An exposed protein strand poses a chemical problem: its backbone needs hydrogen-bond partners, while the greasy and charged side chains along it need quite different neighbors. Here a nanobody faces such a surface, flanked by a helix, on the UPF0102 protein KC653_00345 from candidate-phyla bacteria. All structures and binding effects below are computed, and none is measured.

Target sequence: MKQELGRKGEQAAAAYLVREGFTVLAKNITIRAGEIDLLALAPCGTLVIVEVKTRASQRFGSSLESLSRKKQQSLKRTARILVKKMSWKRAWRIDLIGIDVMNHGRAQLRHIKNVELVH

Starting nanobody: QVQLQESGGGLVQPGGSLRLSCAASGLTSRISSMGWFRQAPGKEREFVAMIHLRIGLTDYADSVKGRFTISRDNGKNTVYLQMDSLKPEDTAVYYCAANTNGGSYSIKPESLNSWGQGTQVTVSS

Folding the sequences together gives this model.
């Protein structure tokens, strides 16, 4: 259930990004440092590391309520390592996409650009 | 749906070099990354090297960094593993593996869904 929901959420996020003019470069990247859900180019050419959070919820916005301090630190570290391994020298950022799957199969998506992760 | 063919294994003295090749055929448009794993007798299969075919991301096991180089053939689904400064500890069956989940990249063996038959590499004096 959780894995299938997460996979469907990642597919929806990728489709959303394409509709918004992003180029999705890679999905589900696992390196030694950690995991990245999506990697994309914004229309402006910025490299975007995207964390996708999906929840089945009775209320909108619950998928964005908690990203643990530990997860935020891990994501930030993994993103920096990935950018370095790619030898990327241009602008890059981390975005969060939250997907809330409501009753009767409805889903709501929020895209938060350039998230400020914990110090 | 994806077939992987390794070649280039053999017997070599310590300090020597070998170049392994892995050619992919079949539904190759599904392949996002390719790499190498190895298994010595009595041991678990371990990661050696991986390359993402679109973005060029590479990764290496610590034990082979600086000695092994993964690369790809332009315009083809063939990857190579150049193995330099070989040691007896490198003796193993080397397997080519591919991720066929469109865009995915993982160095974990349980995430790879296409495997070659393996080629023996023996480093002995």
């Amino acid at each position: 259930m959780k894995q299938e929901l997460g996979r469907k959420g990642e597919q929806a996020a990728a489709a959303y990004l394409v509709r918004e003019g992003f180029t999705v470069l890679a999905k589900n990247i696992t390196i030694r440092a950690g995991e990245i859900d999506l990697l994309a180019l914004a229309p402006c050419g910025t490299l975007v590391i995207v964390e996708v959070k999906t929840r089945a919820s009775q209320r909108f916005g619950s998928s964005l309520e908690s990203l643990s301090r530990k997860k935020q630190q891990s994501l930030k570290r993994t993103a920096r390592i990935l950018v370095k391994k790619m030898s990327w020298k241009r602008a890059w950022r981390i975005d969060l996409i939250g997907i809330d799957v409501m009753n009767h199969g409805r889903a709501q998506l929020r895209h938060i650009k350039n998230v400020e992760l914990v110090h | 749906q994806v077939q992987l063919q390794e070649s280039g294994g053999g017997l070599v003295q310590p300090g020597g070099s070998l170049r392994l090749s892995c050619a992919a055929s079949g539904l190759t448009s599904r392949i996002s990354s390719m790499g190498w794993f190895r298994q010595a007798p009595g041991k678990e299969r371990e990661f050696v090297a991986m390359i993402h075919l679109r973005i060029g991301l590479t990764d290496y096991a610590d034990s082979v960094k600086g000695r092994f180089t993964i690369s790809r053939d332009n315009g083809k689904n063939t990857v190579y593993l150049q193995m330099d400064s070989l040691k007896p500890e490198d003796t193993a069956v080397y397997y080519c593996a591919a991720n066929t989940n469109g865009g995915s990249y993982s160095i974990k063996p349980e995430s790879l869904n296409s495997w070659g038959q393996g080629t023996q590499v023996t480093v002995s004096s």

Numbering runs sequentially along each chain, without an antibody scheme. Changes are always in the binder, and each variant is compared with the baseline, the best design so far.

We begin with G102E/Y105L/S106L in CDR3. Y105 pairs its backbone with target N28 and T30 and packs against I29 and I31, while G102 and S106 only graze target K27 and T30. The variant underperforms badly in silico. No reliable pose emerges; losing the aromatic ring is one possible cause among the three changes.

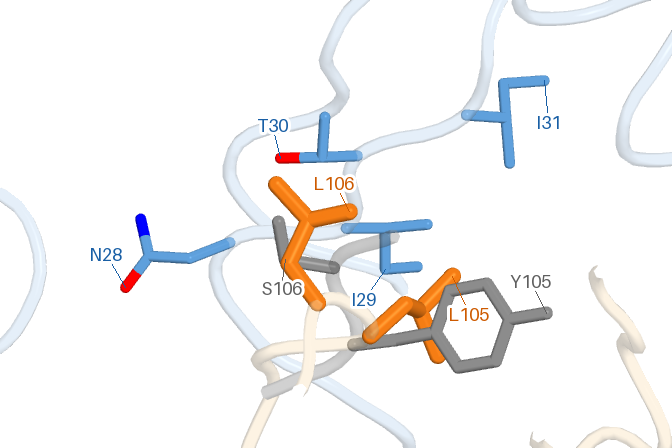
Y105L and S106L beside target N28 to I31, with old side chains gray, new ones orange and target residues blue. The close-ups each come from a single predicted structure, whose polar contacts are dashed; a bond that most other predictions lack is treated as absent in the text.

R54P/G102E/G103W alters both CDR2 and CDR3. R54 hydrogen-bonds to the backbone of target V24 and lies against L25, G103 pairs with the backbone of target K27, and G102 brushes that lysine. The combination is predicted to be strongly deleterious. Its placement is uncertain, perhaps because proline and tryptophan distort loops that approach the strand closely.

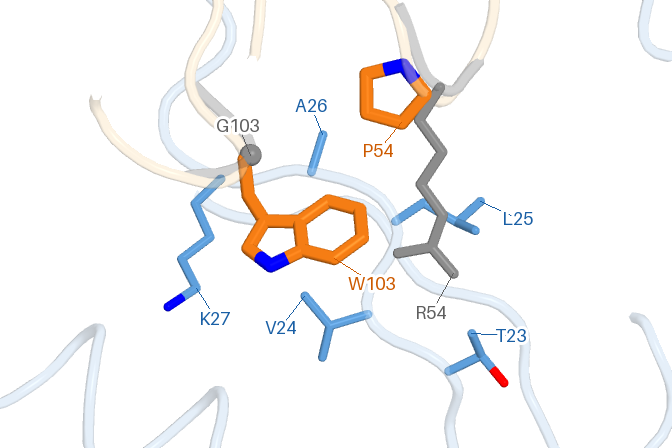
G103W and R54P along target T23 to K27.

In I55Q/G103I/Y105L, the original I55 rests on target L25 and M86, and G103 and Y105 supply backbone pairing. These changes are expected to hurt greatly. The model finds no dependable complex. Y105L recurs, although branched isoleucine might also crowd the paired backbone.

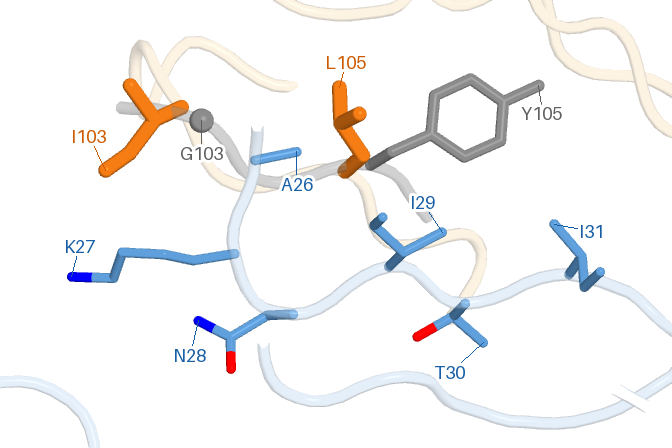
Y105L and G103I facing target A26 to I31.

I55V/S104G/Y105F trims I55 beside target L25 and M86, S104 near target K27 and N28, and Y105 over target I29 and I31. The predicted effect is neutral, so the baseline stays. V55 and F105 preserve the packing, suggesting that the tyrosine hydroxyl is dispensable. Binder I107 gains a backbone bond to target T30, and binder D59 bonds to target R32, but bonds to target N28 and K85 disappear, possibly offsetting the gains.

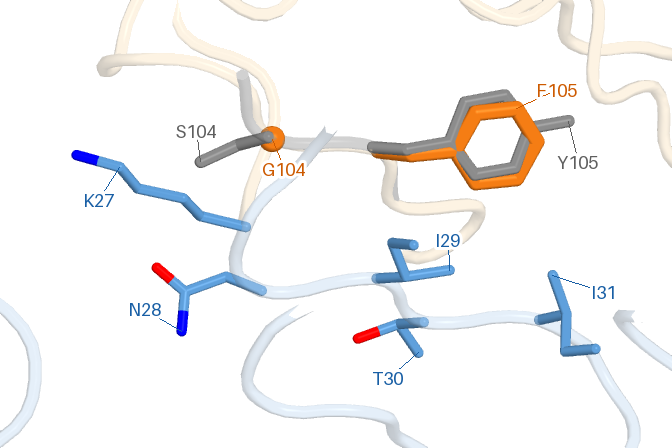
Y105F and S104G beside target K27 to I31.

H52W/R54V/S104Y replaces the histidine lying on target A26, the arginine bonded to target V24, and the serine skimming target K27 and N28. In silico, it underperforms by a wide margin. No trustworthy pose results, and the larger rings may simply lack room.

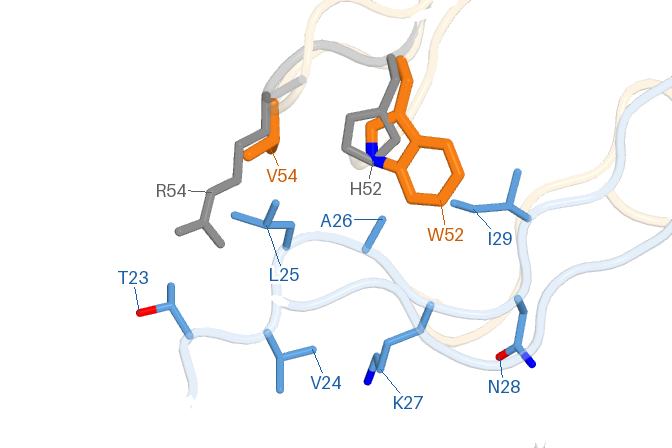
H52W and R54V near target T23 to I29, overlaid on the earlier design's pose.

Y105L/I107H changes the ring on target I29 and I31 and an isoleucine in faint contact with target T30 to R32. A large deleterious effect is predicted, with no settled pose. Every variant carrying Y105L has fared this way, which hints that leucine cannot replace the flat ring, though it never appears alone.

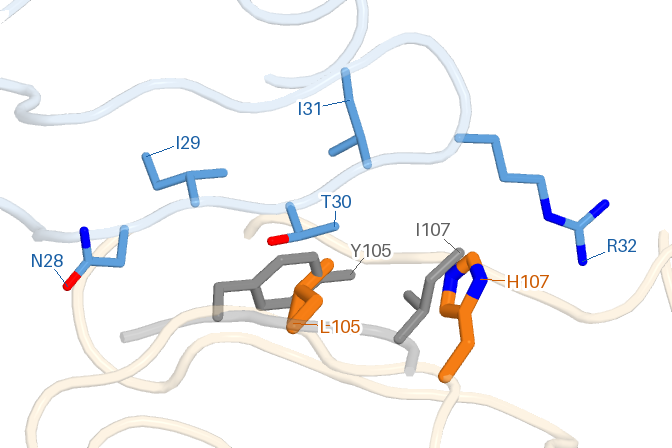
Y105L and I107H opposite target N28 to R32.

S104A/Y105F removes hydroxyls from the serine near target K27 and N28 and the tyrosine on target I29 and I31. This pair outperforms in silico and becomes the baseline. F105 keeps its packing and its backbone bonds to target N28 and T30. Binder I107 now pairs with T30 and packs on I31, and binder D59 bonds to the backbone of target R32. Alanine may steady the loop better than the glycine tried earlier, but that variant also carried I55V.

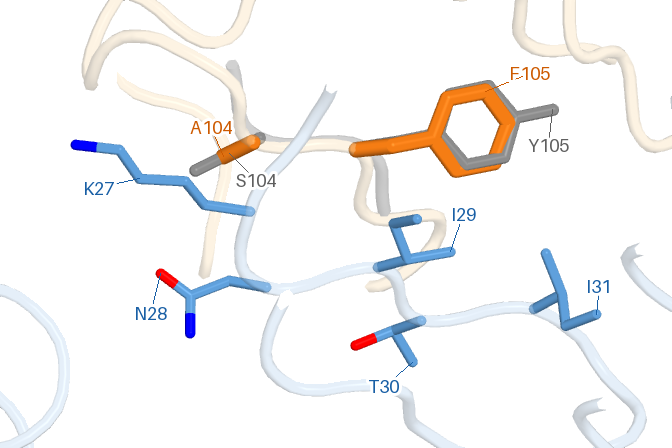
Y105F and S104A next to target K27 to I31.

Next is I55T/N101R, where I55 packs against target L25 and N101 has no consistent partner. The pair is expected to hurt substantially. The complex is poorly defined, and the contacts offer no clear explanation.

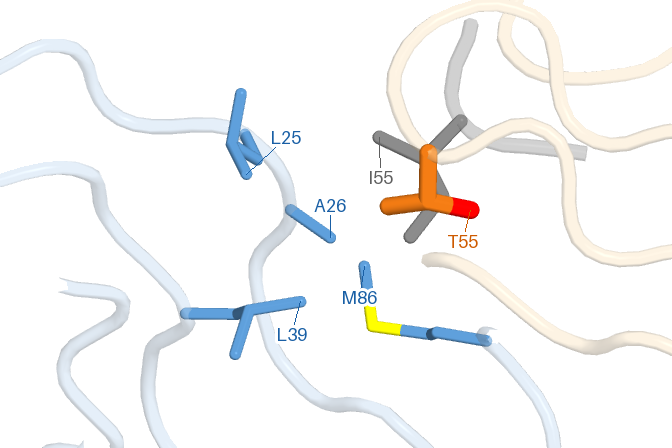
I55T among target L25, A26, L39 and M86.

G102N/G103P/S106D concerns the glycines that graze and pair with target K27, plus the serine near target T30. It is predicted to be highly deleterious and yields no credible pose. Proline lacks an amide hydrogen and restricts the backbone, so it may disrupt pairing at 103.

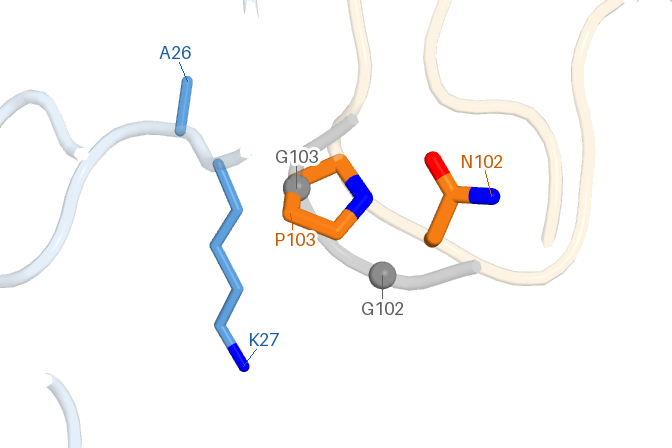
G103P and G102N beside target A26 and K27.

I107V/L112M shortens an isoleucine that pairs with target T30 and packs along T30 to R32, and replaces a leucine with no lasting target contact. The variant performs about equally in silico and is not kept. Neither new residue holds a steady contact, and binder D59 and K108 lose some of theirs, so the contacts do not explain the tie.

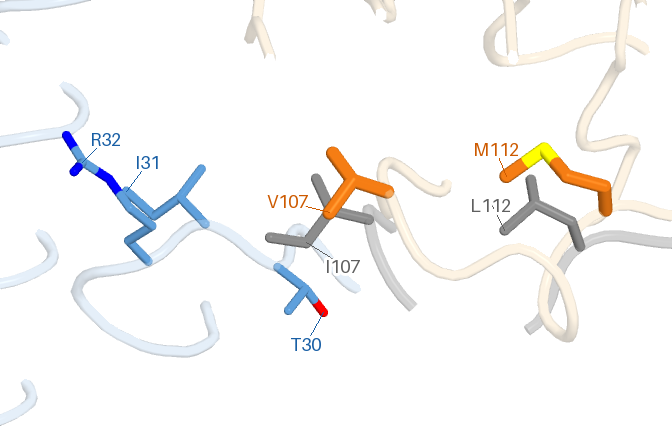
I107V and L112M, with target T30, I31 and R32.

I55T/G102P/I107V revisits the residues that rest on target L25, brush target K27 and pair with target T30, respectively. Together they are predicted to be beneficial, and all enter the baseline. V107 keeps the T30 bond and packs on T30 and I31, while binder F47 and D59 close in on target R32. T55 only skims L25, and F105 loses its bond to target N28. Proline may preorganize CDR3, though no change can be credited individually.

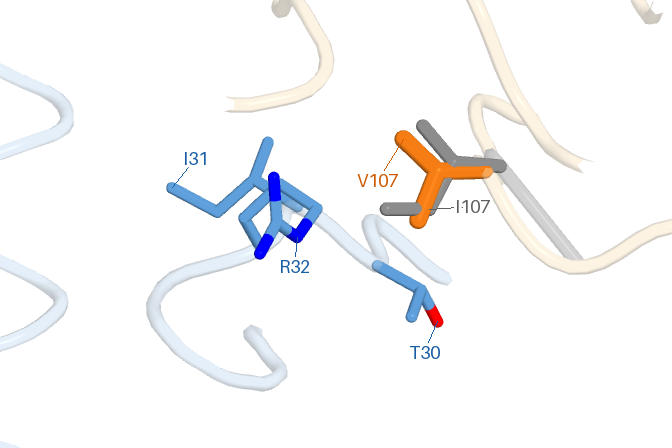
I107V against target T30, I31 and R32.

N99D/N101R puts opposite charges at CDR3 positions that make no steady target contact. It is expected to help and is carried forward. R101 merely grazes target N28 and D99 stays clear, but V107 now packs on target R32. The charges may stabilize the loop internally. I55T and N101R, which underperformed together earlier, now coexist, so context evidently matters.

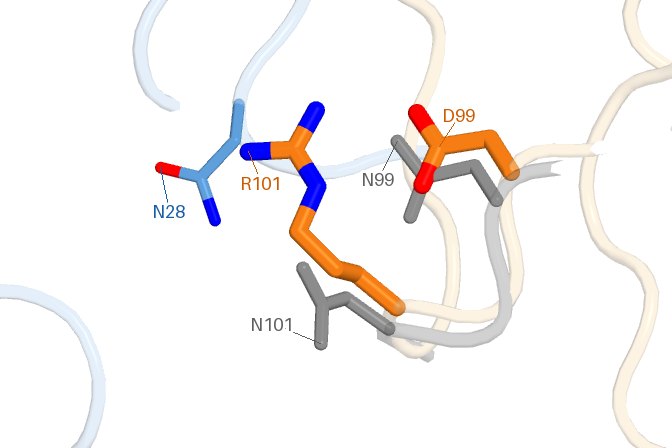
N101R and N99D, with target N28.

R54W/S106N replaces the arginine touching target V24 and L25 and the serine skimming target T30. The variant markedly underperforms in silico. N106 hydrogen-bonds to and packs on T30, and W54 still covers L25, but the V24 bond and the packing of V107 on target R32 are gone. Tryptophan's bulk or a shifted CDR3 could outweigh the new contacts.

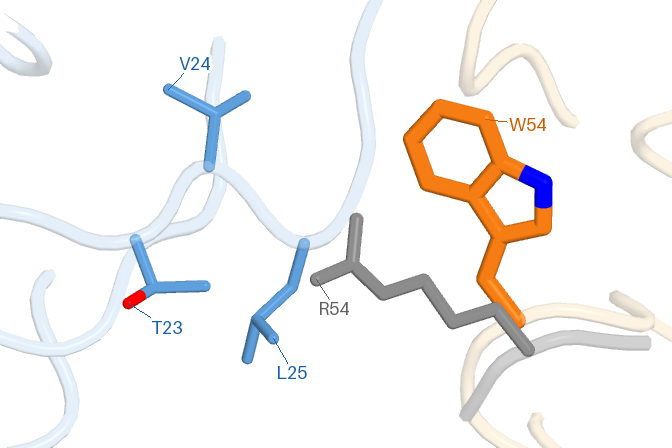
R54W beside target T23, V24 and L25.

R54L/G103M changes that same arginine and the glycine paired with target K27. The pair is predicted to be neutral, leaving the baseline in place. M103 retains the backbone bond and stretches across target V24 to K27, so a flexible side chain can fit here. That packing may compensate for L54 lacking the V24 bond and binder D59 losing its salt bridge to target R32.

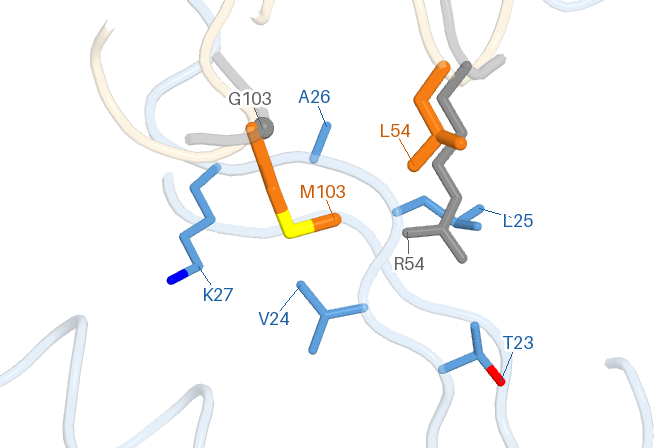
G103M and R54L along target T23 to K27.

In T58S/A104P/V107T, the original T58 lightly touches target K85, A104 skims target K27 and N28, and V107 pairs with target T30 while packing on I31 and R32. The set is expected to hurt severely, and no reliable pose forms. Proline could kink the pairing segment, and threonine brings a hydroxyl to a greasy contact.

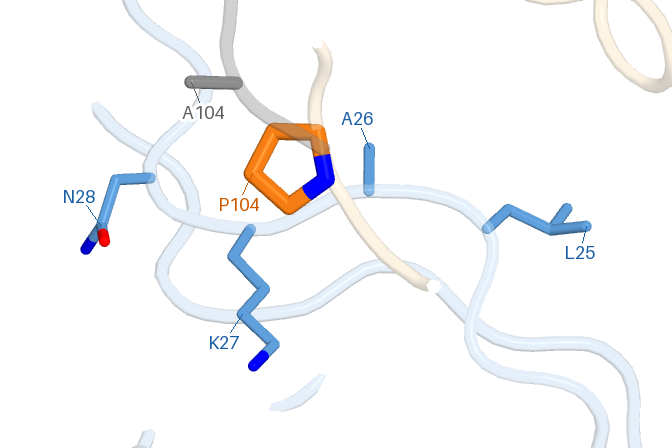
A104P near target L25 to N28.

L57Y/R101F swaps the leucine against target helix residues L82 and K85, and the arginine grazing target N28. The prediction is strongly deleterious, with the placement unresolved. Tyrosine may crowd the helix, or removing arginine may leave binder D99 without a counter-charge.

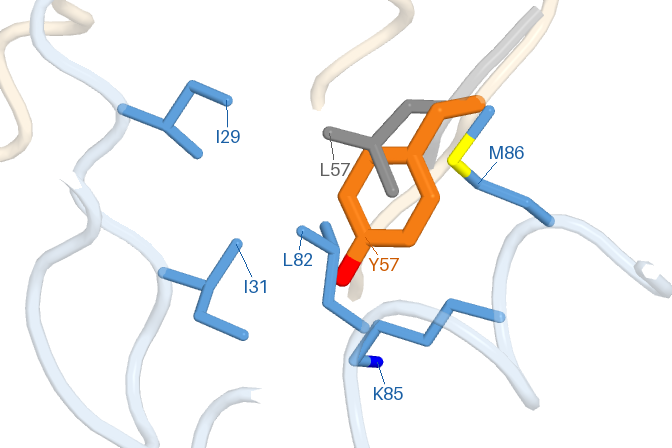
L57Y near target I29, I31, L82, K85 and M86, overlaid on the earlier design's pose.

R54L/T55W/L57K reworks the CDR2 residues meeting target V24, L25, L82 and K85. It underperforms heavily in silico and has no convincing pose. R54L was tolerated alongside G103M, so suspicion falls on the bulky tryptophan and on placing lysine beside target K85.

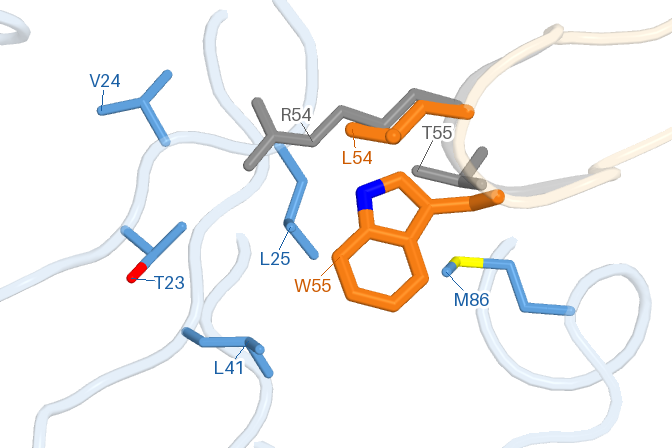
R54L and T55W near target T23 to L25, L41 and M86, overlaid on the earlier design's pose.

T55V/F105D changes the threonine skimming target L25 and the ring spanning target I29 to I31. It is expected to hurt a great deal, again without a dependable complex. Valine was tolerated at 55 before, making a charge against the target isoleucines the likelier cause.

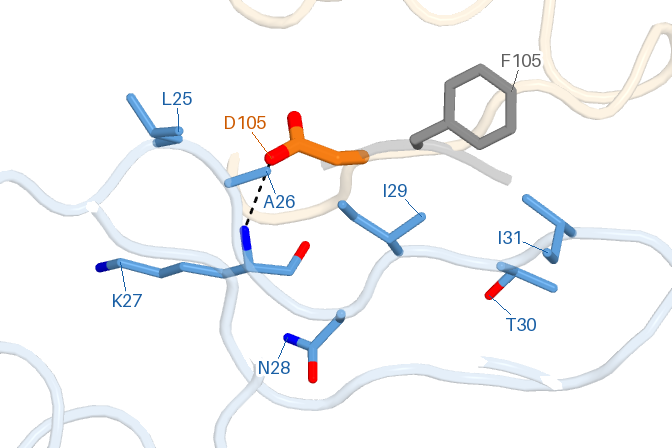
F105D facing target L25 to I31.

The best design overall carries I55T/N99D/N101R/G102P/S104A/Y105F/I107V. It far outperforms the start in silico, with a confidently predicted interface.

Final nanobody: QVQLQESGGGLVQPGGSLRLSCAASGLTSRISSMGWFRQAPGKEREFVAMIHLRTGLTDYADSVKGRFTISRDNGKNTVYLQMDSLKPEDTAVYYCAADTRPGAFSVKPESLNSWGQGTQVTVSS

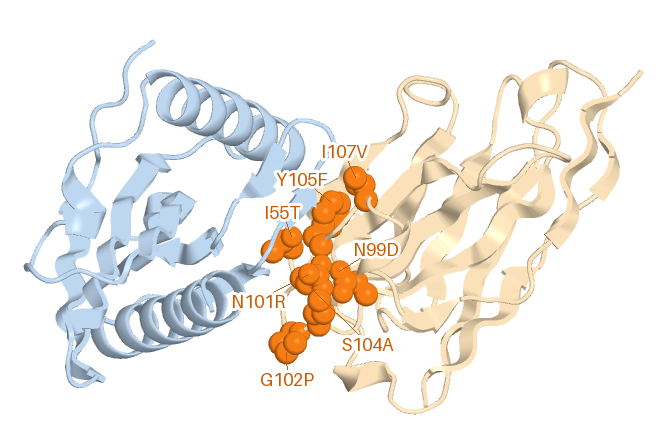
The final complex, with the target pale blue, the binder pale orange and side chains that differ from the start as orange spheres.

The predictions favor a binder whose CDR3 follows the target strand, with backbone bonds from binder 103 to target K27 and from binder 105 and 107 to target T30. They favor an aromatic ring at 105 over target I29 and I31, a branched hydrophobic residue at 107, and small residues at 104 and 106. Glycine suits 103, with methionine tolerated. In CDR2, the favored design keeps H52 on target A26, R54 at target V24 and L25, and L57 against target L82 and K85. Binder D59 and D62 meet target R32, which also rests on binder F47; D59 reaches target K85 too, and binder K108 pairs with target E35.

The predictions disfavor variants with leucine or aspartate at 105, proline at 103 or 104, and large rings added to CDR2. Since changes always came in groups, these preferences remain inferences to be tested one at a time.